# Shaping an antibody interface on a bacterial beta flower protein

The target is a bacterial 4-fold beta flower domain-containing protein, possibly a single domain of it: MVKIDGNNVYRGAEKIGFISGNYIYDQDGDKAGYFEDNYIYDREGNRQAYIQEDYLESYSGSSSKVSLDKINESVEGGVLSEIGRCAVYLLLGD

The starting binder is an antibody Fv, made of VH and VL: VH: EVQLVESGGGLVQPGGSLRLSCAASGFTLIDYDMHWVRQSPGKGLEWVARILPFDGKTRYADSVKGRFTISADTSKNTAYLQMNSLRAEDTAIYYCSRALQGSPYNLAYWGQGTLVTVSS VL: DIQMTQSPILLSASVGDRVTITCRASQDVIAVLAWYQQRTNGSPRLLIYSYNKLASGVPSRFSGSRSGTDFTLTISSLQPEDEADYYCQQGVSTPATFGAGTKVEIK

Here is the predicted structure of the unmutated complex.
């Protein structure tokens, strides 16, 4: 479970990262990745995942996918776009 | 072997239209970002348009938005650039390029280019 | 838009010299920075992506580095076939943008 409060991302009382614009930062202040359109990118500009219908789907080769309902259960709070919440889940989650 | 061959360039009057083609071989288009990039003595290298045939999403430089259309025909393994309302400043060599898979702007393969001249 | 500022515009060096070309981004581009080589009458060729990863077939005398928004392309020992124009390019934000280029001449 992660909680978004303003631009900050928490697990319990620990700040594990933050969001600035379309960038996701880790707890060390380093960029973990970003999002554009319905795609999530790593820090090297490689597509990691995308939203299709009700799922976040892995981009490269894998058939793994996670329902948006499960992501919404795992990411609480904040005023983020659907792709932004998925980016927090993917790049900062467990 | 990956190859990209552009065609369709030529001399055209201002306000005219051209359609550029980029015939691809050695890979299937569906999974690769395809680009048009142009080069002129005054402006250097300028990115023009991108398409990902996987989902059909496109992006355009502001200077060409509304006038140019990038498309892909996966059955012919060919990308296209439809250029309408051409202006003198569109004069350039137009390159087709394929990105590395999953990395939209790492332009790993380039064609030879096709010259478009817009002049009275 | 993110502007890419290259320097120098023109570089003249001898075979065997260590050559550096710099590129500054107007905004943070993370690691999403590529370098291209273009020889006279040729098409651009990807040299480096992710600021420091060599593209396939590129000789190991080429390397890239980053300090914040400043990026450097280095040729450790200039060879005659390295006479070309060199361009940096950011790909983190649409529109992708290129530097104005650096011409490397063999003197």
């Amino acid at each position: 479970m992660v909680k978004i409060d303003g631009n900050n991302v928490y697990r319990g009382a620990e700040k594990i990262g933050f969001i600035s614009g379309n960038y996701i930062y880790d707890q060390d202040g380093d960029k973990a990745g970003y999002f554009e359109d319905n795609y999530i990118y790593d820090r090297e500009g490689n597509r990691q995942a995308y939203i299709q219908e009700d799922y976040l789907e892995s981009y490269s080769g894998s058939s793994s996918k996670v329902s948006l309902d499960k992501i919404n259960e795992s990411v609480e709070g904040g005023v983020l776009s659907e792709i932004g919440r998925c980016a927090v889940y993917l790049l900062l989650g467990d | 072997e990956v190859q990209l061959v552009e065609s369709g360039g030529g001399l055209v009057q201002p306000g005219g239209s051209l359609r550029l083609s980029c015939a691809a071989s050695g890979f299937t288009l569906i999974d690769y970002d395809m680009h048009w990039v142009r080069q002129s003595p005054g402006k250097g290298l300028e990115w023009v348009a991108r398409i990902l045939p996987f989902d059909g999403k496109t992006r355009y430089a502001d200077s060409v938005k509304g006038r140019f259309t990038i498309s892909a025909d996966t059955s012919k393994n060919t990308a296209y650039l439809q250029m309408n309302s051409l202006r003198a400043e569109d004069t350039a060599i137009y390159y087709c390029s394929r990105a590395l898979q999953g990395s939209p702007y790492n332009l790993a393969y380039w064609g030879q280019g096709t010259l478009v001249t817009v002049s009275s | 838009d993110i502007q890419m500022t290259q320097s120098p515009i023109l570089l003249s060096a001898s075979v065997g010299d260590r050559v550096t070309i710099t590129c500054r981004a107007s905004q943070d581009v993370i690691a999403v920075l590529a370098w291209y080589q273009q020889r006279t009458n040729g098409s651009p060729r990807l040299l480096i992506y992710s600021y420091n990863k060599l593209a396939s077939g590129v000789p190991s005398r080429f390397s890239g580095s980053r300090s914040g928004t400043d990026f450097t392309l280095t040729i450790s020992s200039l060879q005659p076939e390295d006479e070309a124009d060199y361009y940096c390019q950011q790909g983190v934000s649409t529109p992708a943008t290129f530097g104005a280029g650096t011409k490397v001449e063999i003197k």

The site spans target strands carrying Tyr23, Tyr34, Glu36, Tyr39, Tyr41 and Tyr50, and loops carrying Lys31, Asp37, Tyr59 and the stretch from Arg43 to Arg47. Binder residues are labelled VH or VL and numbered sequentially along each chain, without an antibody numbering scheme. All structures and binding changes here are computed, and none has been checked by experiment.

## CDR-L1 and the surface around Tyr34

In the first trial, VL I30L likely leaves complex formation unaffected. VL Ile30 lies against target Lys31, Tyr34 and Arg43, and leucine keeps these neighbors while also reaching Tyr23. The two side chains are equal in size and similarly nonpolar, which may explain the tie. The starting design remains the running best.

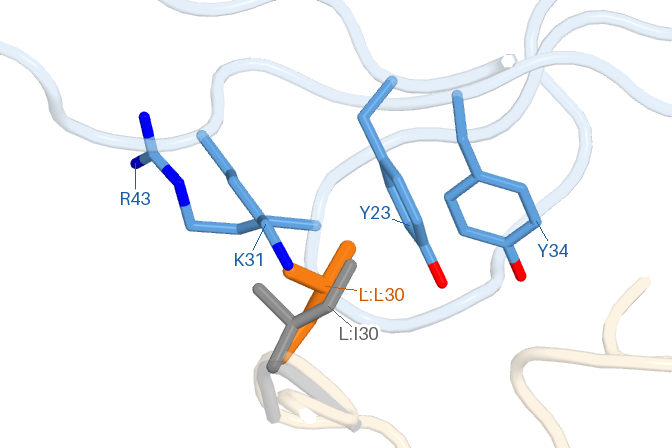
VL I30L beside target Tyr23, Lys31, Tyr34 and Arg43, with the old side chain gray, the new one orange and target residues blue. These views use one predicted model apiece and draw its polar contacts as dashes; some don't hold up in repeat predictions, and the text doesn't count them.

Given VL A31P, predicted binding drops sharply. VL Ala31 rests against target Glu44, whereas the proline variant cannot be placed on the target with confidence. Proline restricts the backbone and removes its amide hydrogen, so it may distort CDR-L1. Alanine stays.

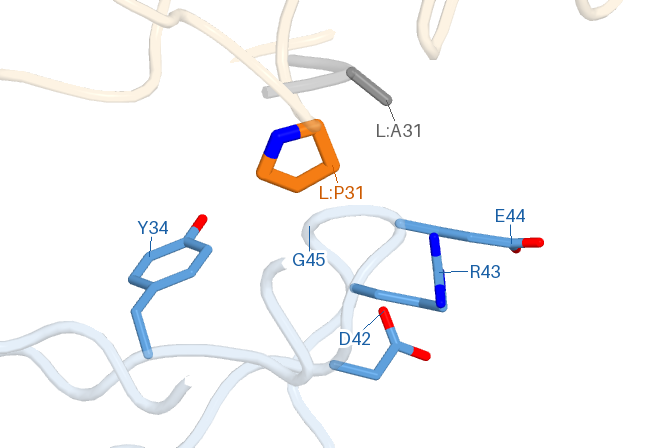
VL A31P near target Arg43, Glu44 and Gly45.

## CDR-H3 along the Asn46–Arg47 loop

The VH G102R variant is expected to gain affinity for the target. VH Gly102 forms a backbone-to-backbone hydrogen bond with target Arg47. Arginine preserves that bond and adds packing against target Tyr59, plausibly because its long chain and flat guanidinium group suit an aromatic face. This variant becomes the running best.

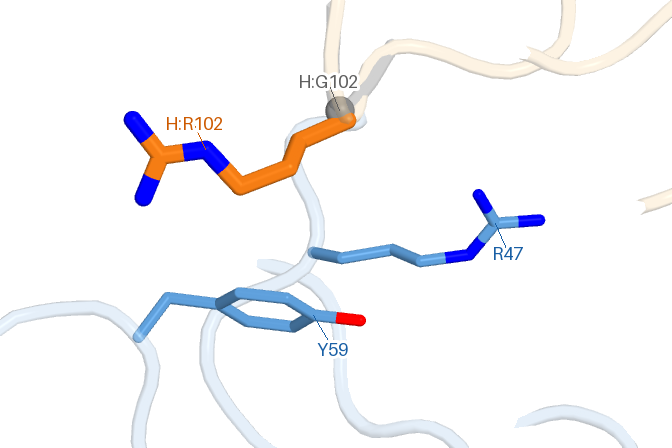
VH G102R with target Arg47 and Tyr59.

VH S103N weakens predicted binding. The hydroxyl-bearing VH Ser103 hydrogen-bonds to target Asn46, while asparagine bonds to the backbone of Gly45 instead. The larger amide apparently fits this loop less well, and serine is retained.

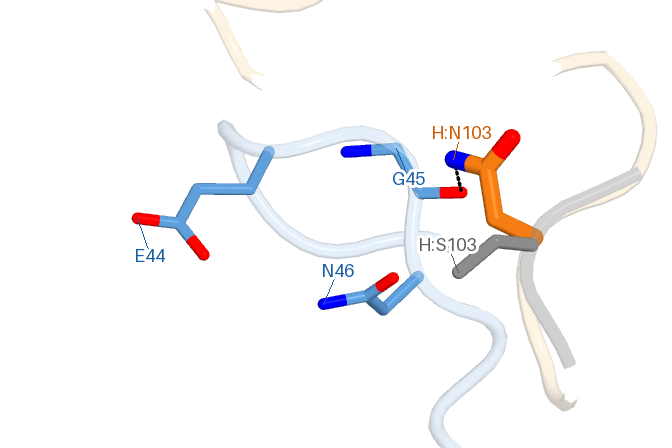
VH S103N beside target Gly45 and Asn46.

Following VH P104D, the binder is predicted to bind far more weakly. VH Pro104 nestles against target Tyr41 and Arg47, but with aspartate no reliable model of the complex emerges. A nearby arginine might seem to invite an acid, yet the proline ring probably supplies both a packing surface and a defined loop shape. Proline stays.

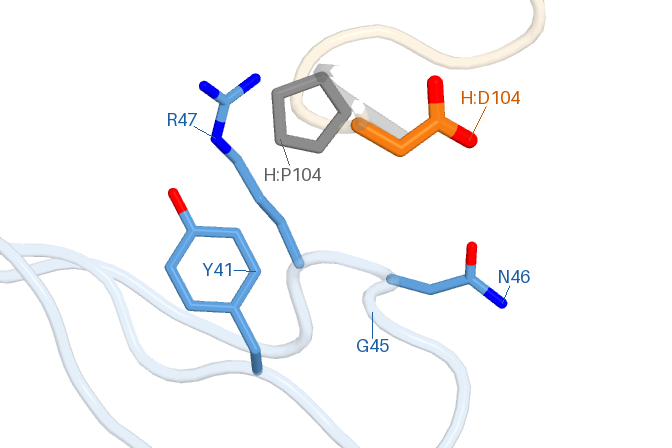
VH P104D, laid onto the earlier design's pose, with target Tyr41 and Arg47.

## VL facing Tyr34, Glu44 and Gly45

The computed outcome for VL G91F, compared with the running best, is a large loss. VL Gly91 in CDR-L3 only grazes target Tyr34, and phenylalanine finds no consistent target partner. VL Ser50 gains contact with Glu44, but VL Asp28 loses its packing on Lys31, VL Val32 leaves Gly45, and VH Arg50 loses its salt bridge to Glu36. Such scattered changes suggest that the ring displaces neighboring loops. Glycine is kept.

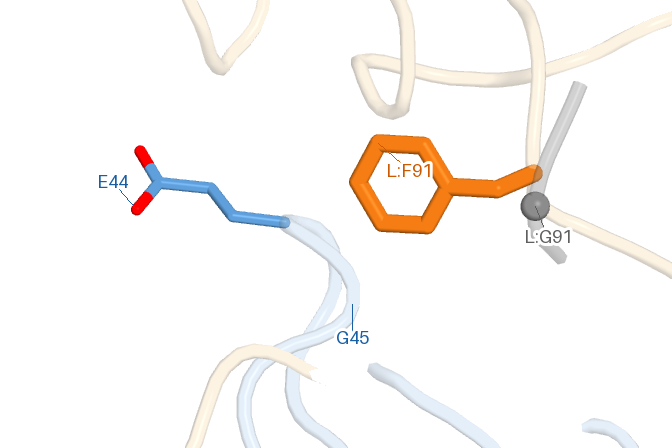
VL G91F with target Glu44 and Gly45.

VL V32Y likely disfavors complex formation to a large degree. VL Val32 in CDR-L1 fits against target Glu44 and Gly45, and the tyrosine variant has no dependable bound arrangement. A target glycine allows close approach, which may leave too little room for an aromatic ring. Valine remains.

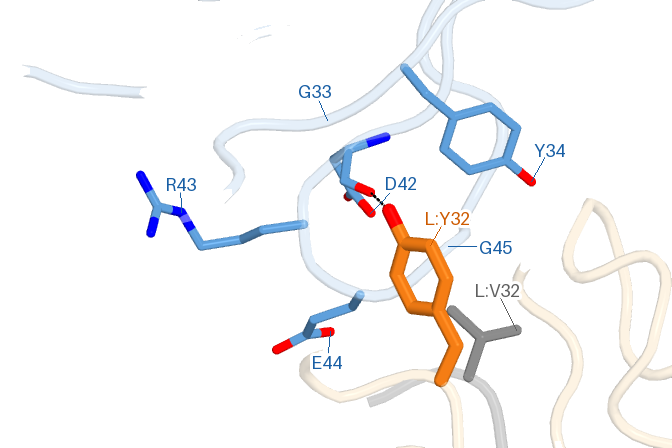
VL V32Y near target Tyr34, Glu44 and Gly45.

## CDR-H2 between opposite charges

With VH R50E, modelled binding drops. In the running best, VH Arg50 forms salt bridges with target Glu36 and Asp37 while sitting near the like-charged Arg47. Glutamate pairs with Arg47 but gives up the acidic partners. The surroundings also shift: VH Leu52 gains packing on Arg47, and VH Pro53 and Phe54 on Tyr59, while packing is lost between VH Arg102 and Tyr59, VH Asp55 and Tyr39, and VH Lys57 and Asp37. Relieving the repulsion seems not to repay these losses, so arginine stays.

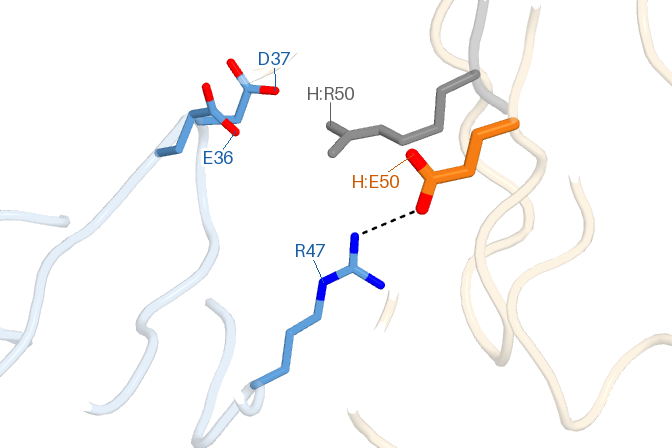
VH R50E among target Glu36, Asp37 and Arg47.

## CDR-L1 at Tyr23 and the CDR-H3 contact with Asn46

The VL I30M variant is predicted to gain affinity. Methionine keeps isoleucine's contacts with target Lys31, Tyr34 and Arg43 and adds Tyr23. Leucine reaches the same residues without benefit, so Tyr23 alone is no explanation. Perhaps the flexible, unbranched methionine settles better among them. VL Ser50 also picks up Glu44, although the salt bridge from VL Asp28 to Lys31 and the hydrogen bond from VL Thr94 to Glu36 disappear. VL I30M joins VH G102R in the running best.

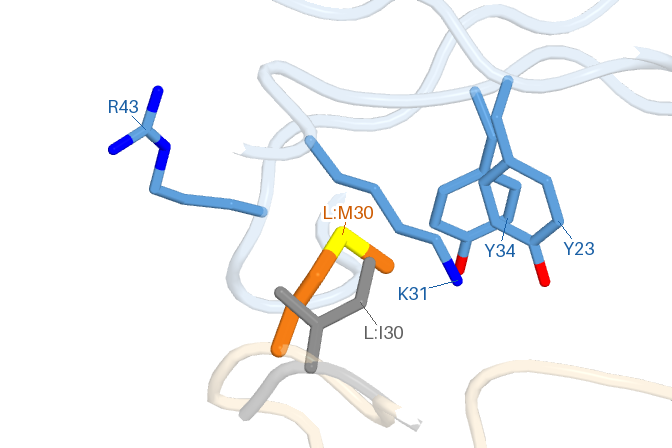
VL I30M with target Tyr23, Lys31, Tyr34 and Arg43.

VH S103K is computed to weaken binding greatly. Lysine, like serine, hydrogen-bonds to target Asn46, and changes elsewhere are mixed: VH Arg50 gains a salt bridge to Asp37, for example, while VL Ser50 leaves Glu44. The contacts do not explain so large a loss. Together with the asparagine result, it suggests that small size matters here, and serine is kept.

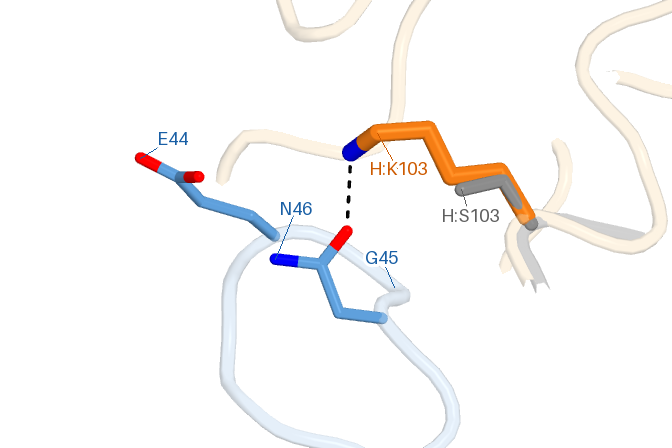
VH S103K beside target Glu44, Gly45 and Asn46.

## VH across Glu36, Tyr39 and Arg47

Following VH R59N, the binder is expected to bind more weakly. VH Arg59 in CDR-H2 lies against target Glu36 and forms salt bridges with it and Asp37. The short, neutral asparagine merely brushes Asp37, and VH Arg50 and Lys57 also lose contacts with this acidic pair. VL Thr94 recovers its bond to Glu36, but that apparently cannot replace arginine's reach and charge. Arginine is retained.

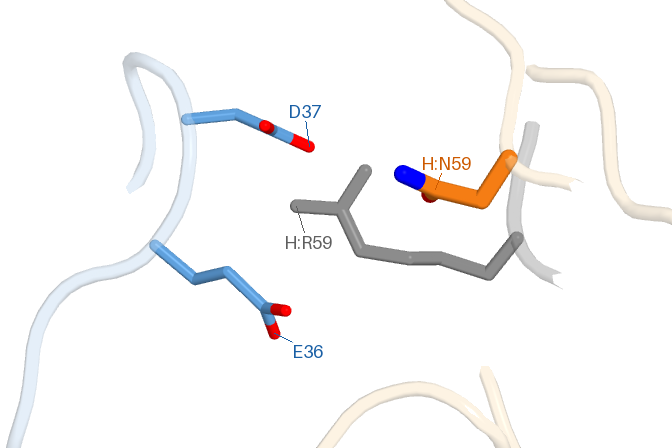
VH R59N facing target Glu36 and Asp37.

Against the running best, the predicted outcome for VH D55P is a loss. VH Asp55 in CDR-H2 both hydrogen-bonds to and packs against target Tyr39. Proline has no polar side chain to make that bond and hardly meets the tyrosine. Neighboring VH Phe54 also comes away from Tyr50, suggesting a reshaped loop. Aspartate stays.

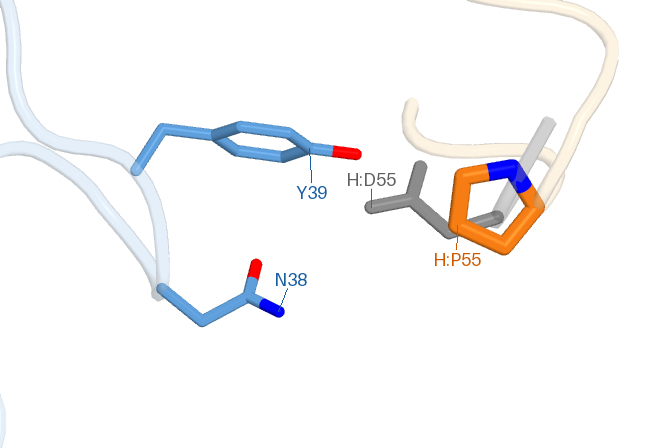
VH D55P next to target Asn38 and Tyr39.

VH D33F likely carries a heavy penalty for complex formation. VH Asp33 in CDR-H1 forms a salt bridge with target Arg47, whereas phenylalanine only skims Tyr41. VH Pro104 also loses its packing on Arg47, and VH Arg102 loses a hydrogen bond to the Tyr59 backbone. Gains at Glu36 and Asp37 do not compensate. The aspartate may hold Arg47 in position for CDR-H3, and it is kept.

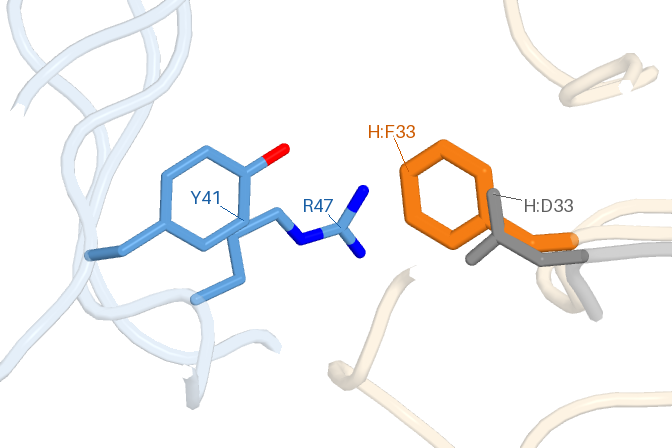
VH D33F with target Tyr41 and Arg47.

## CDR-L1 beside Lys31 and Arg43

Given VL D28L, predicted binding falls steeply. In the running best, VL Asp28 packs against target Lys31 and hydrogen-bonds to it through its own backbone. Leucine retains only a glancing contact. Although no salt bridge is present in this model of the running best, an acid probably suits the positive lysine better than a hydrocarbon does. Aspartate remains.

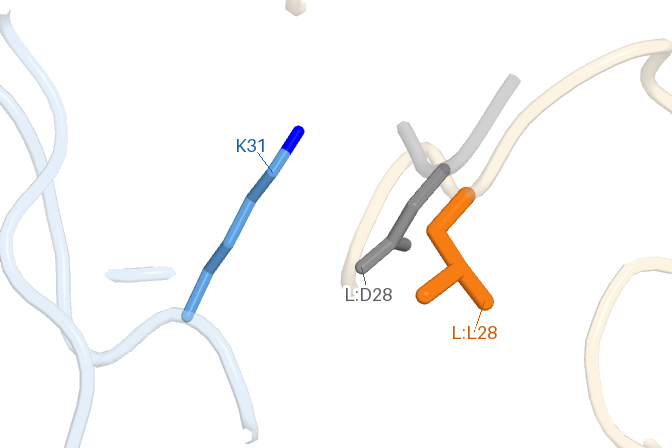
VL D28L beside target Lys31.

The VL M30Y variant is expected to lose much of its affinity. VL Met30 sits among target Tyr23, Lys31, Tyr34 and Arg43, but tyrosine yields no trustworthy placement of the binder. This space accepts isoleucine, leucine and methionine, so a broad, rigid ring is probably too much for it. Methionine stays.

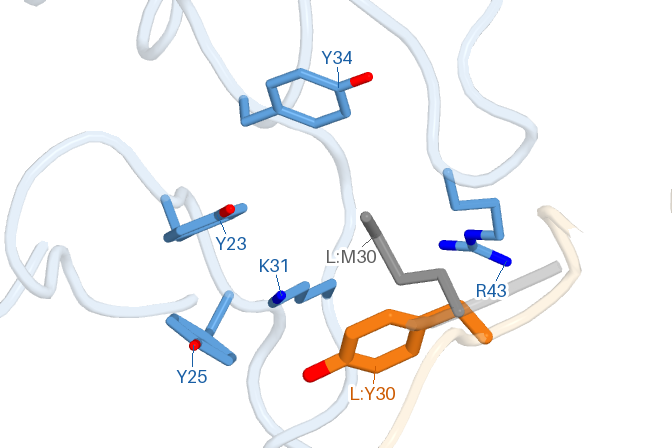
VL M30Y among target Tyr23, Lys31, Tyr34 and Arg43.

VL A31D improves predicted binding. In the running best, VL Ala31 touches target Glu44 and makes a backbone-to-backbone hydrogen bond with Arg43. Aspartate keeps both and adds packing and a salt bridge with Arg43, which appears to outweigh the nearby negative charge of Glu44. Unlike proline, it leaves the backbone amide available. Farther away, VH Arg50 and Arg59 shift their contacts from Glu36 toward Asp37. VL A31D is carried into the running best.

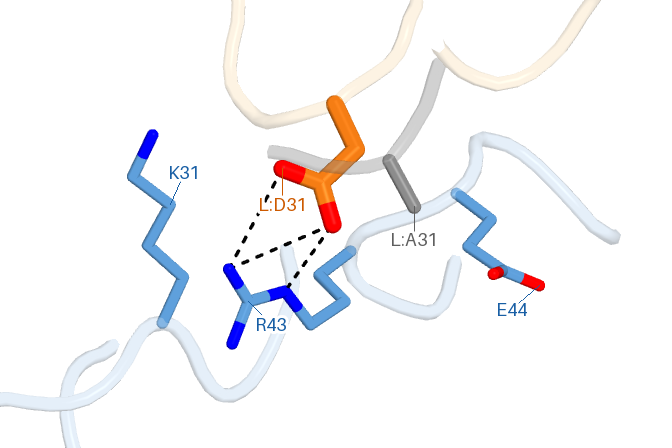
VL A31D with target Lys31, Arg43 and Glu44.

## CDR-H2 at Asp37 and Tyr39

Following VH K57L, the binder is predicted to bind about as strongly as before. VH Lys57 leans on target Asp37 without forming a salt bridge. Leucine keeps that contact and adds Tyr39, while VH Arg50 regains Glu36 and VH Arg59 loses packing on Asp37. The position seems to offer mainly contact surface, which either side chain can provide. The running best keeps lysine.

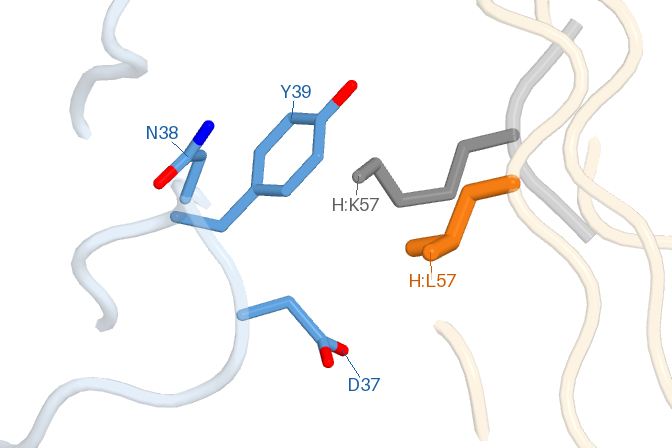
VH K57L near target Asp37 and Tyr39.

## What this target wants from a binder

The best design overall carries VH G102R + VL I30M + VL A31D. It is predicted to bind far better than the starting design, and its interface is modelled with confidence.

Its sequence is: VH: EVQLVESGGGLVQPGGSLRLSCAASGFTLIDYDMHWVRQSPGKGLEWVARILPFDGKTRYADSVKGRFTISADTSKNTAYLQMNSLRAEDTAIYYCSRALQRSPYNLAYWGQGTLVTVSS VL: DIQMTQSPILLSASVGDRVTITCRASQDVMDVLAWYQQRTNGSPRLLIYSYNKLASGVPSRFSGSRSGTDFTLTISSLQPEDEADYYCQQGVSTPATFGAGTKVEIK

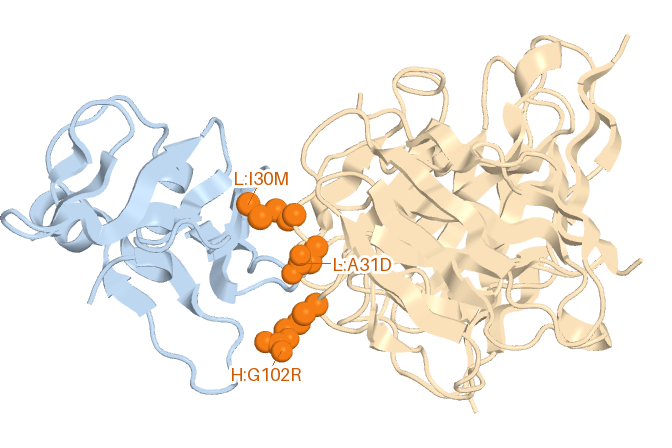
The whole final complex, with the target pale blue, the binder pale orange and side chains that differ from the start shown as orange spheres.

The predictions favor charges matched to the target's. Aspartates at VH 33, VL 28 and VL 31 face Arg47, Lys31 and Arg43, respectively, while arginines at VH 50 and VH 59 meet the Glu36–Asp37 patch. A nearby like charge can be tolerated when an opposite charge is also in reach, as at VH 50 and VL 31.

Against the target's tyrosines, the predictions favor flexible methionine at VL 30 for Tyr23 and Tyr34, long arginine at VH 102 for Tyr59, proline at VH 104 for Tyr41, and hydrogen-bonding aspartate at VH 55 for Tyr39. Small residues are preferred at VH Ser103, VL Val32 and VL Gly91, whereas VH 57 accepts either lysine or leucine.

The models argue against aromatic rings at VL 30, VL 32, VL 91 and VH 33, against proline at VL 31 and VH 55, and against removing the paired charges. They favor substitutions that keep existing backbone hydrogen bonds and packing while extending a well-fitted side chain toward a neighboring target residue.